How a nanobody meets a nucleotidyltransferase domain, one mutation at a time

The target is a nucleotidyltransferase domain protein from Eubacteriales, and the sequence here may be only one domain of it. The binder is a nanobody, a single antibody domain that reaches its target mainly through three loops, CDR1, CDR2 and CDR3.

Target sequence: MKMHSQEQIQTITKEIVDEVIQLLQENVYKIVLYGSYARGDFTKESDIDVLILLNCDKEQVMKYRKQISRLSSRIGLKNDVEVSLLLRDRETFEKQGDTLPFYKNVKKEGVALYE

Starting binder sequence: QVQLVESGGGLVQPGGSLRLSCAASGSNFGLKVKGWYRQAPGKQRELVAHIYVVGNTKYADSVKGRFTISRDNAKNTVYLQMNSLKPEDTAVYYCNERNAFSGSGGYVNRGSGNSWGQGTQVTVSS

Modelled complex:
Amino acid sequence: MKMHSQEQIQTITKEIVDEVIQLLQENVYKIVLYGSYARGDFTKESDIDVLILLNCDKEQVMKYRKQISRLSSRIGLKNDVEVSLLLRDRETFEKQGDTLPFYKNVKKEGVALYE
Amino acid sequence: QVQLVESGGGLVQPGGSLRLSCAASGSNFGLKVKGWYRQAPGKQRELVAHIYVVGNTKYADSVKGRFTISRDNAKNTVYLQMNSLKPEDTAVYYCNERNAFSGSGGYVNRGSGNSWGQGTQVTVSS
């Protein structure tokens, strides 16, 4: 099974948000769904793509990457879907958000899960 | 493109209640942030309420405790239950869908990523 209903996607994204907030607490600035699930053109092979923006600097972001990777794997396995969690500092995103194609696309299509 | 149609506005006495509905058509998925804004004559369009896909809600201070936003994903519809209405609530109410980086801060941002309905008039007067 790979094609999730809108209700299942709501449940999975709520789980992602709850787990991320539990791990990172007040460091979280925004959690954003992007990619095919945000556009609504996902397939059964599509990842659930989520960007986590933090209020901390790049060095602090790097400290959480391993924990975030474990979180994505656990939630993905539980829900039989690939979950891609991308962690970035807010400052880098804001400085590069109007120039890099990836960040431009996130700004264009991203859906706030938490802010 | 997505089309948003508001309904449920009207004339009501102070202390009364109204329930606004916003039906989305042409929308390909219901994950976007949904909200209600309002605009009184001569004023900027201001946030009333947001509802996020994960169920969280945010309200303008002026309506907390009186208004409730909700949604029904099966009907692709967002509701605003307005209780204890005051003359200050008189405005055109607009339904909105926005992306993560537009419409923050309680005011309408220019730019792409916002979809609006045509509005429904709410008038609170004796």
């Amino acid at each position: 099974m790979k094609m999730h209903s809108q209700e299942q996607i709501q449940t999975i994204t709520k789980e992602i948000v709850d787990e991320v907030i539990q791990l990172l607490q007040e460091n979280v600035y925004k959690i954003v769904l992007y990619g095919s699930y945000a556009r609504g053109d996902f397939t059964k092979e599509s990842d659930i793509d989520v960007l986590i923006l933090l209020n901390c600097d790049k060095e602090q972001v790097m400290k959480y990457r391993k924990q975030i990777s474990r979180l994505s794997s656990r939630i993905g396995l539980k829900n039989d879907v690939e979950v891609s969690l991308l962690l970035r500092d807010r400052e880098t995103f804001e400085k590069q958000g109007d120039t890099l194609p990836f960040y431009k696309n996130v700004k264009k299509e991203g859906v706030a899960l938490y802010e | 493109q997505v089309q948003l149609v508001e309904s449920g506005g009207g004339l009501v006495q102070p202390g009364g209640s109204l329930r606004l509905s916003c039906a989305a058509s042409g929308s390909n998925f219901g994950l976007k942030v949904k909200g209600w804004y309002r605009q009184a004559p001569g004023k900027q369009r201001e946030l009333v309420a947001h509802i996020y896909v994960v169920g969280n809600t945010k309200y303008a201070d002026s309506v907390k405790g009186r208004f409730t936003i909700s949604r029904d994903n099966a009907k692709n519809t967002v509701y605003l239950q307005m209780n204890s209405l005051k003359p200050e609530d008189t405005a055109v109410y607009y339904c909105n869908e926005r992306n993560a980086f537009s419409g923050s801060g309680g005011y309408v941002n220019r730019g792409s990523g916002n979809s609006w309905g045509q509005g429904t008039q709410v008038t609170v007067s004796s």

Residues are numbered sequentially along each chain as shown, not by an antibody scheme. Every structure and every outcome below is computed, not measured; whether any of these designs really binds is unknown.

The site on the target has three parts. One is a greasy pocket made by Val32, Leu53, Phe93 and Val106, with Lys30 and Lys107 at its side. The second is the stretch from Lys108 to Glu115, which offers backbone groups for hydrogen bonds, small hydrophobic side chains and, at Glu115, a negative charge. The third is a helical face with Gln6, Ile9, Gln10, Thr13 and Lys14.

In the starting model, the binder's CDR3 fills the pocket with Phe101. Next to it, Ala100 lies against Val32, Gly110, Val111 and Ala112, and its backbone hydrogen-bonds to Lys30 and Gly110. Arg98 forms a salt bridge with Glu115, and the Asn99 side chain bonds to the backbone of Lys108. From CDR2, Tyr52 and Lys58 reach Glu115, while Val53 and Val54 meet the helical face. From CDR1, Phe29 touches Gln6, Ile9, Gly40 and Phe42, and Val33 touches Ala112.

Each mutant below is built on the best design so far, which at first is the starting binder.

Would you be so kind as to tell me whether the mutant with p.Leu31Trp, p.Tyr52Val and p.Ala100Gln binds more tightly or more loosely than the best design so far?

Prediction: more loosely, so the starting binder stays the reference. Leu31 in CDR1 makes only light contact with the target, but Tyr52 leans on Ala112 and Glu115 and hydrogen-bonds to Glu115, and Ala100 sits in the tight CDR3 contact. The model does not place any of the three new side chains reliably. Valine cannot make the tyrosine's side-chain hydrogen bond, which may contribute, but the three effects can't be separated.

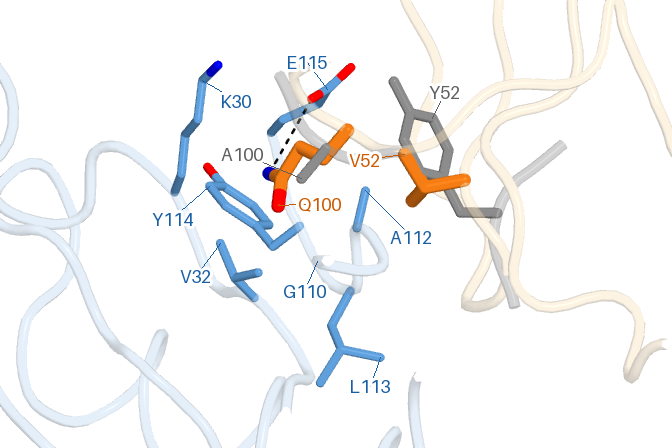
Old side chains in gray, new ones in orange and target residues in blue: p.Ala100Gln and p.Tyr52Val near Lys30, Val32, Gly110, Ala112 and Glu115. The close-ups each come from a single predicted structure, whose polar contacts are dashed; the text goes by what most predictions agree on, which may be fewer bonds.

If we introduce p.Ala100Leu and p.Phe101Asp together, should we expect the binder to improve?

Prediction: no, expect a decline; the starting binder remains the best design so far. Phe101 fills the target's pocket, whereas Asp101 only grazes Lys30. Leu100 keeps the backbone bond to Gly110 but loses the one to Lys30. Gly30 in CDR1 gains backbone bonds to Gln6 and Gln10, evidently not enough to compensate. A likely reason is that a charged aspartate is a poor substitute for an aromatic ring among greasy residues, though the leucine may share the blame.

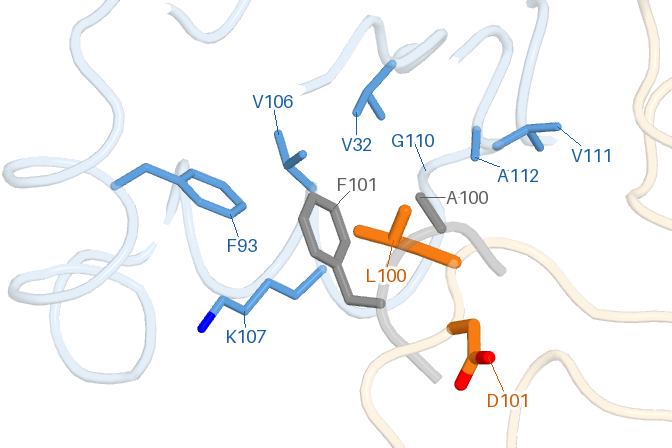
p.Ala100Leu and p.Phe101Asp, with target residues including Val32, Phe93, Val106, Lys107 and Gly110.

Does the pair p.Tyr52Asn and p.Lys58Tyr leave the binding affinity of the binder intact?

Prediction: no, affinity drops, and the pair is not carried forward. Both CDR2 positions serve the end of the target chain: Tyr52 touches Ala112 and Glu115, and the Lys58 side chain bonds to the backbone of Glu115. Neither replacement has a dependable modelled position. The pair removes a positive charge close to the acidic Glu115, which may be part of the cost, but the result doesn't say which mutation matters more.

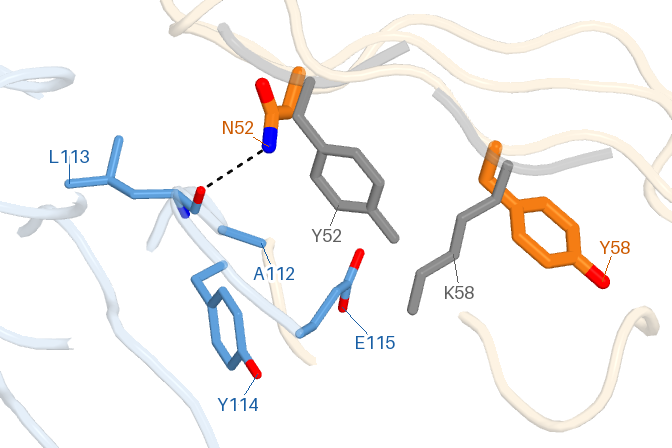
p.Tyr52Asn and p.Lys58Tyr beside target residues Ala112, Leu113, Tyr114 and Glu115.

Is the p.Phe101Tyr mutant predicted to strengthen or weaken binding to the target?

Prediction: to weaken it, and the phenylalanine stays. This mutation stands alone, so the result belongs to it. Tyr101 still touches Lys30, Phe93 and Lys107, but its contacts with Val32, Leu53 and Val106 are gone, as is the neighboring backbone bond from Ala100 to Lys30. Lys58 picks up contact with Glu115. Tyrosine is phenylalanine plus a polar hydroxyl, and that group is probably unwelcome in so hydrophobic a pocket.

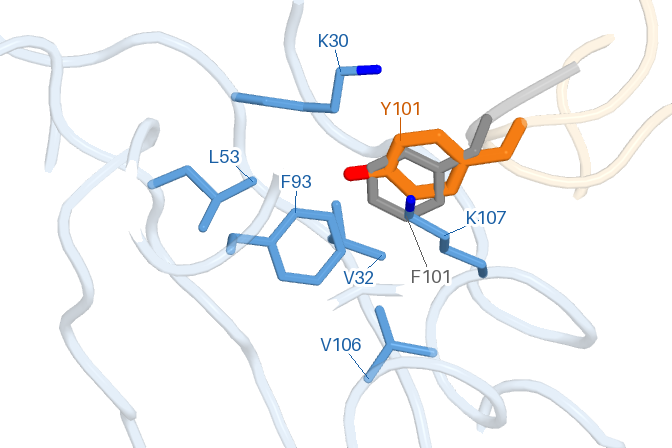
p.Phe101Tyr at the pocket formed by Val32, Leu53, Phe93 and Val106, with Lys30 and Lys107.

Would the mutant with p.Asn28Ile, p.Leu31Ile and p.Ala100Leu bind the target less well than the best design so far?

Prediction: yes, far less well, so the reference is unchanged. Asn28 and Leu31, both in CDR1, begin with only slight contacts, the first near Arg39 and Gly40, the second near Ile9, Leu33, Tyr37 and Val111. Ala100 has much more to lose. None of the new side chains is modelled with confidence. Leucine's extra bulk may not fit where alanine sat, but the CDR1 mutations could also contribute.

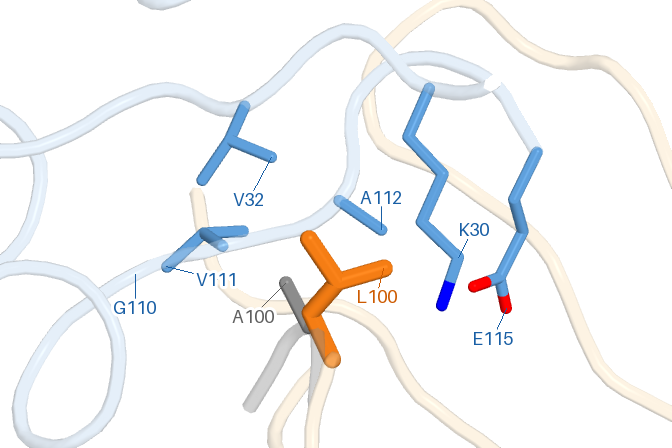
p.Ala100Leu among target residues Lys30, Val32, Gly110, Val111, Ala112 and Glu115.

Can you say whether p.Ala100Ser with p.Gly105Arg makes the binder hold the target more tightly or more loosely than the best design so far?

Prediction: more loosely; the starting binder is kept. Ser100 retains the backbone bond to Gly110 and its contact with Val111 and Ala112, but loses the backbone bond to Lys30 and the contact with Val32. Val53, over in CDR2, also loses Gln10. Position 105 in CDR3 has no steady target contact before or after. The serine's polarity may suit this largely hydrophobic spot less well than alanine's plain methyl group, though the arginine's share is untested.

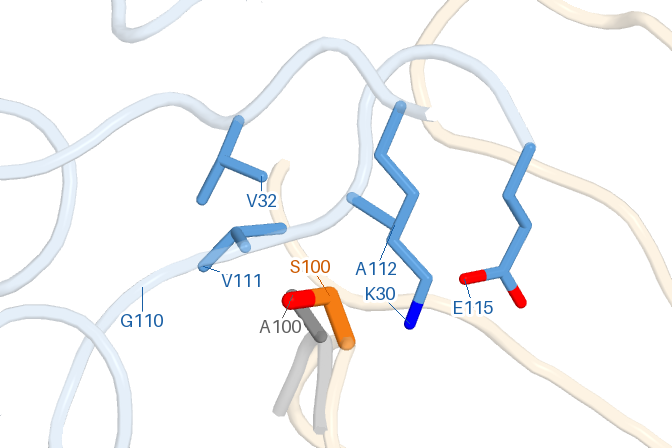
p.Ala100Ser with target residues Lys30, Val32, Gly110, Val111, Ala112 and Glu115.

If we introduce p.Phe29Tyr, p.Lys32Arg and p.Ala100Arg, should we expect an improvement?

Prediction: no, expect a steep decline, and nothing is carried forward. Phe29 and Ala100 both give up well-defined contacts, while Lys32 in CDR1 starts with no more than a brush against Val111. The new side chains have no trustworthy placement. Arginine at 100 is long and charged where a small, neutral residue sat, a plausible source of trouble, but the three mutations came together.

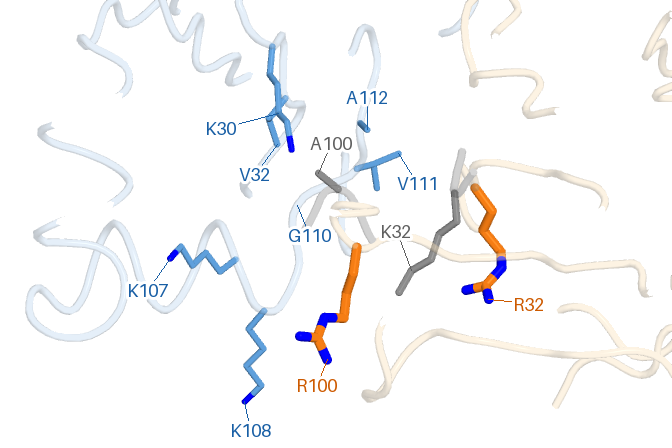
p.Ala100Arg and p.Lys32Arg near target residues Lys30, Val32, Lys107, Gly110, Val111 and Ala112.

Does combining p.Phe29Gly, p.Leu31Arg and p.Phe101Pro leave binding affinity intact?

Prediction: no, affinity drops sharply, and the starting binder still leads. Two aromatic side chains disappear at once: Phe29 from the region of Gln6, Ile9, Gly40 and Phe42, and Phe101 from the pocket. The model is unsure where any replacement lies. Losing that much hydrophobic surface is a reasonable explanation, without showing how the damage divides.

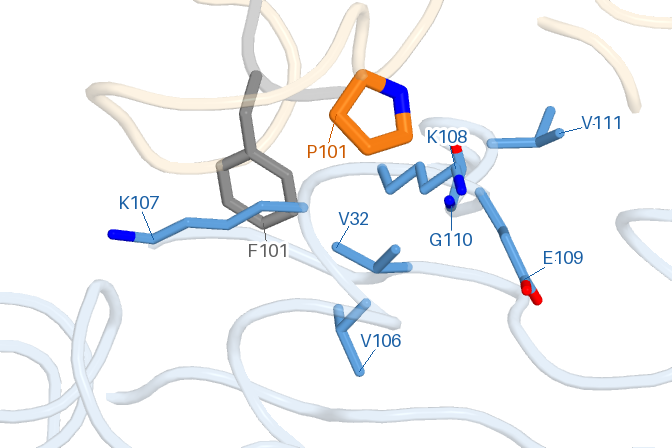
p.Phe101Pro, with target residues including Val32, Val106, Lys107, Lys108 and Gly110.

Is the mutant with p.Phe29Leu and p.Asn99Trp predicted to strengthen or weaken binding?

Prediction: to weaken it greatly, so both original residues stay. Phe29 loses its aromatic ring, and Asn99 loses the side chain that bonds to the backbone of Lys108. Neither new residue is confidently positioned. Tryptophan is far larger than asparagine and may be hard to accommodate there, but the leucine could be responsible as well.

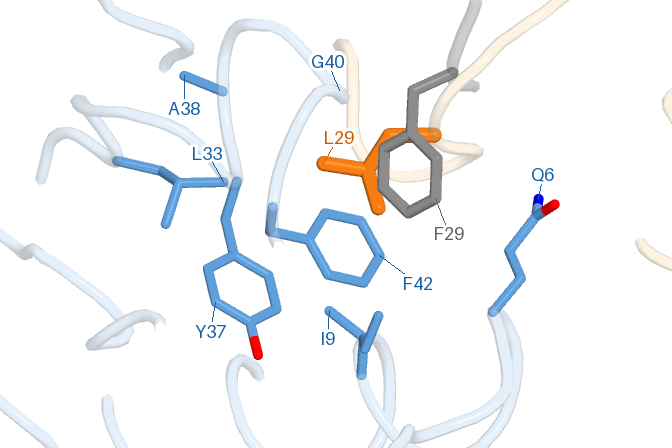
p.Phe29Leu near target residues Gln6, Ile9, Leu33, Tyr37, Ala38, Gly40 and Phe42.

Would the p.Asn56Gly mutant bind less well than the best design so far?

Prediction: no, about as well. With no gain to carry forward, the reference stays as it was. Asn56, in CDR2, has only a glancing contact with Tyr114 of the target, and glycine has no steady one. Removing a side chain that does so little plausibly costs little.

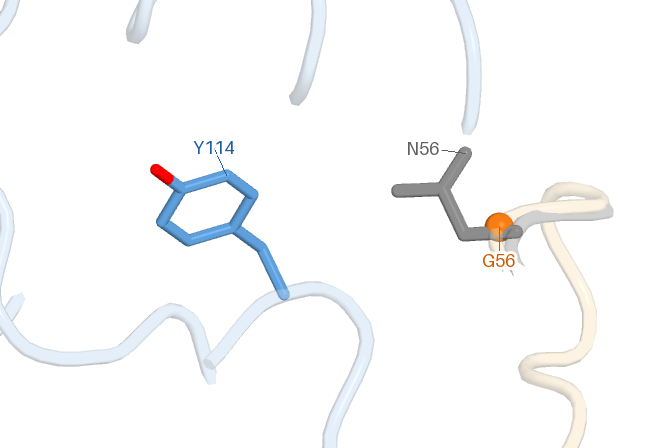
p.Asn56Gly beside target residue Tyr114.

With p.Ala100Leu, p.Phe101Val and p.Tyr107Ser in place, does the binder hold on more tightly or more loosely?

Prediction: more loosely, and the best design so far is unchanged. Ala100 and Phe101 carry the central CDR3 contacts, while Tyr107, farther along the loop, has no steady contact at this stage. None of the replacements is placed reliably. Valine is hydrophobic but much smaller than phenylalanine, so it may underfill the pocket; the other two mutations leave that unproven.

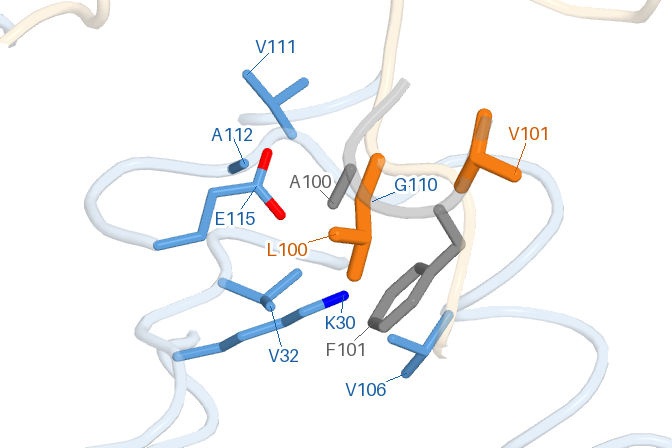
p.Ala100Leu and p.Phe101Val, with target residues including Lys30, Val32, Val106, Gly110 and Ala112.

Should we expect the binder to improve with p.Val54Ile and p.Phe101Tyr?

Prediction: no, expect a decline, so neither is kept. In CDR2, Ile54 keeps Lys14 and gains Val17 but loses Thr13 and Leu113. Tyr101 keeps Lys30, Val32, Phe93 and Lys107, yet loses Leu53 and Val106. Since p.Phe101Tyr is also predicted to weaken the binder alone, its added polarity is a fair suspect; the isoleucine's effect is unknown.

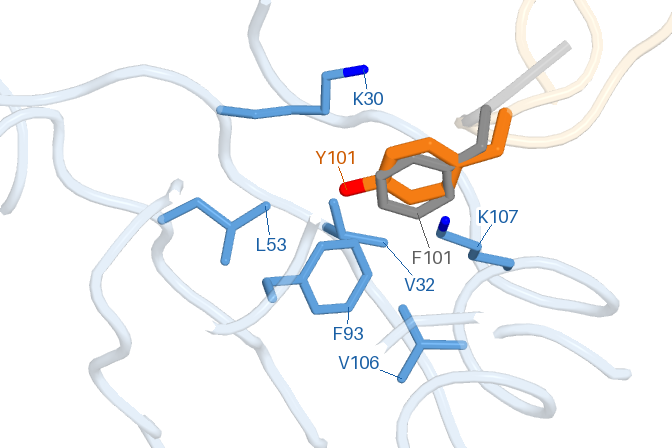
p.Phe101Tyr near target residues Lys30, Val32, Leu53, Phe93, Val106 and Lys107.

Does p.Val33Ile leave the affinity of the binder intact?

Prediction: no, affinity drops, and valine stays. Position 33 is in CDR1, and both side chains touch Ala112 of the target. The listed contacts therefore don't explain the loss. Isoleucine is slightly larger, which might matter in a close space, but that is only a guess.

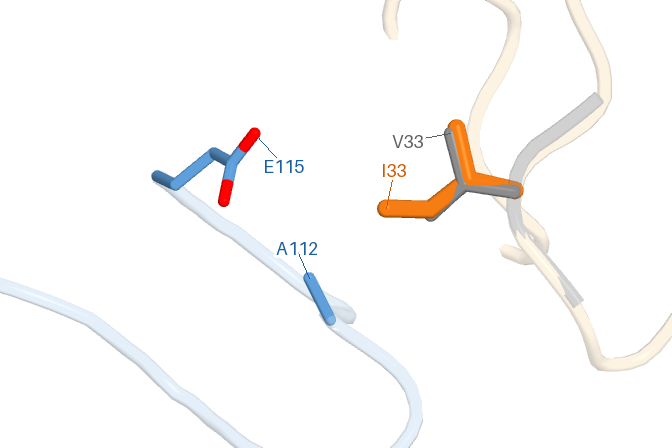
p.Val33Ile beside target residues Ala112 and Glu115.

Is the mutant with p.Asn99Leu and p.Gly105Arg predicted to strengthen or weaken binding?

Prediction: to strengthen it, and this mutant becomes the best design so far. Leu99 gives up asparagine's bond to the Lys108 backbone and only skims Lys108, Glu109 and Gly110. Arg105, like the glycine before it, has no steady contact. The gains appear in CDR1, where Asn28 now touches Gly40 and Gly30 makes backbone bonds to Gln6 and Gln10, while Val53 loses Gln10. Those gains may outweigh the losses, but the contacts don't show how either mutation produces them.

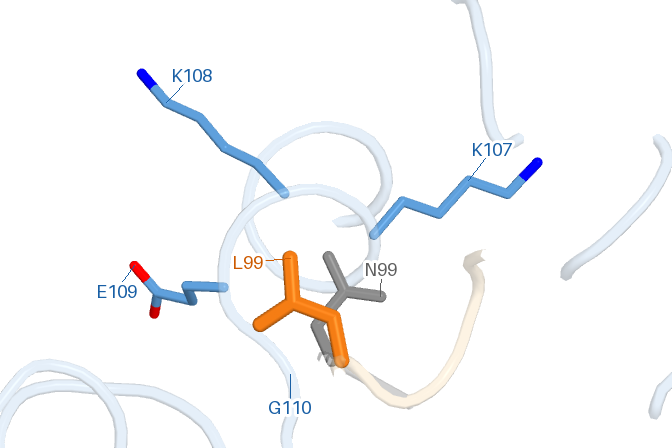
p.Asn99Leu near target residues Lys107, Lys108, Glu109 and Gly110.

Would the p.Val33Asp mutant, built on that new reference, bind less well?

Prediction: no, it would bind better, and it takes over as the best design so far. Val33 now has only faint contact with Val111 and Ala112, whereas the Asp33 side chain hydrogen-bonds to the backbone of Ala112. Arg71, in the framework, also gains a bond to Gln10. The likely reason is that a polar side chain can use the target's exposed backbone in a way valine cannot.

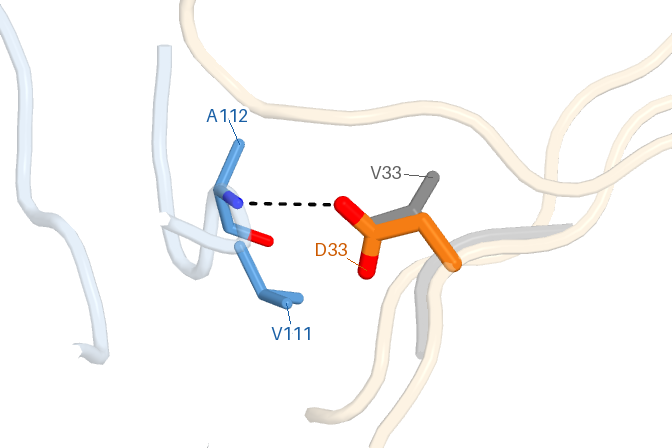
p.Val33Asp beside target residues Val111 and Ala112.

Finally, could you tell me whether p.Lys34Gln, p.Ser102Val and p.Val108Ile together make the binder bind more tightly or more loosely?

Prediction: more tightly, and all three mutations are kept. Lys34 is in CDR1 and the other two are in CDR3, and none has a steady target contact before or after. Two hydrogen bonds even vanish, from the Ser27 backbone to Gln6 and from Arg71 to Gln10. The contacts don't explain this gain, and no single mutation can claim it.

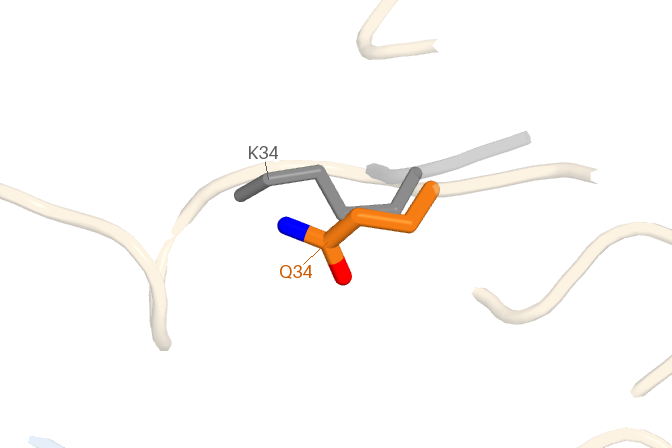
p.Lys34Gln in the binder, with no target residue close enough to be drawn.

This last mutant is the overall best, predicted to bind far better than the starting binder. It carries p.Val33Asp, p.Lys34Gln, p.Asn99Leu, p.Ser102Val, p.Gly105Arg and p.Val108Ile.

Final binder sequence: QVQLVESGGGLVQPGGSLRLSCAASGSNFGLKDQGWYRQAPGKQRELVAHIYVVGNTKYADSVKGRFTISRDNAKNTVYLQMNSLKPEDTAVYYCNERLAFVGSRGYINRGSGNSWGQGTQVTVSS

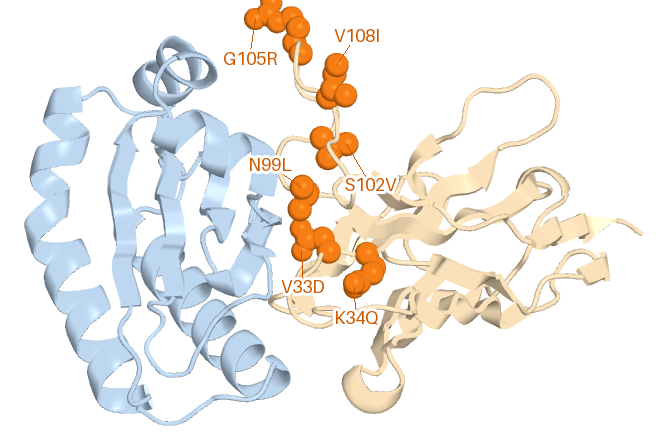
The whole final complex, target in pale blue and binder in pale orange, with the side chains that differ from the start as orange spheres.

What does this target want from a binder? The predictions favor, above all, a phenylalanine at 101 to fill the pocket of Val32, Leu53, Phe93 and Val106. Tyrosine is predicted to be worse there even alone, and aspartate, proline and valine all appear in weakened mutants, though always with other mutations. At 100 they favor small, neutral alanine, close to Val32, Val111 and Ala112; glutamine, leucine, serine and arginine all accompany losses, but none was tested alone.

Around Glu115, the final model keeps Arg98 for the salt bridge, Tyr52 for contact and a hydrogen bond, and Lys58 for the backbone. Changes at 52 and 58 came only in weakened combinations, so keeping both residues is the cautious choice. At 33, aspartate is favored for its bond to the Ala112 backbone, and isoleucine is best avoided.

On the helical face, Val53 and Val54 supply modest hydrophobic contact, while Asn28, the Gly30 backbone and Asn73 bond to glutamines. Leu31 reaches Gln6, Ile9, Tyr37 and Phe42 in the final model. Phe29 has no listed contact there, yet every mutant that changed it was predicted to be far worse, always in company, so it is risky to disturb.

Position 99 accepts leucine alongside p.Gly105Arg, while tryptophan appears only in a much weaker pair. Position 56 seems free to vary. And some gains, like the last one, come from residues that don't touch the target at all, a reminder that a contact list is only part of the explanation.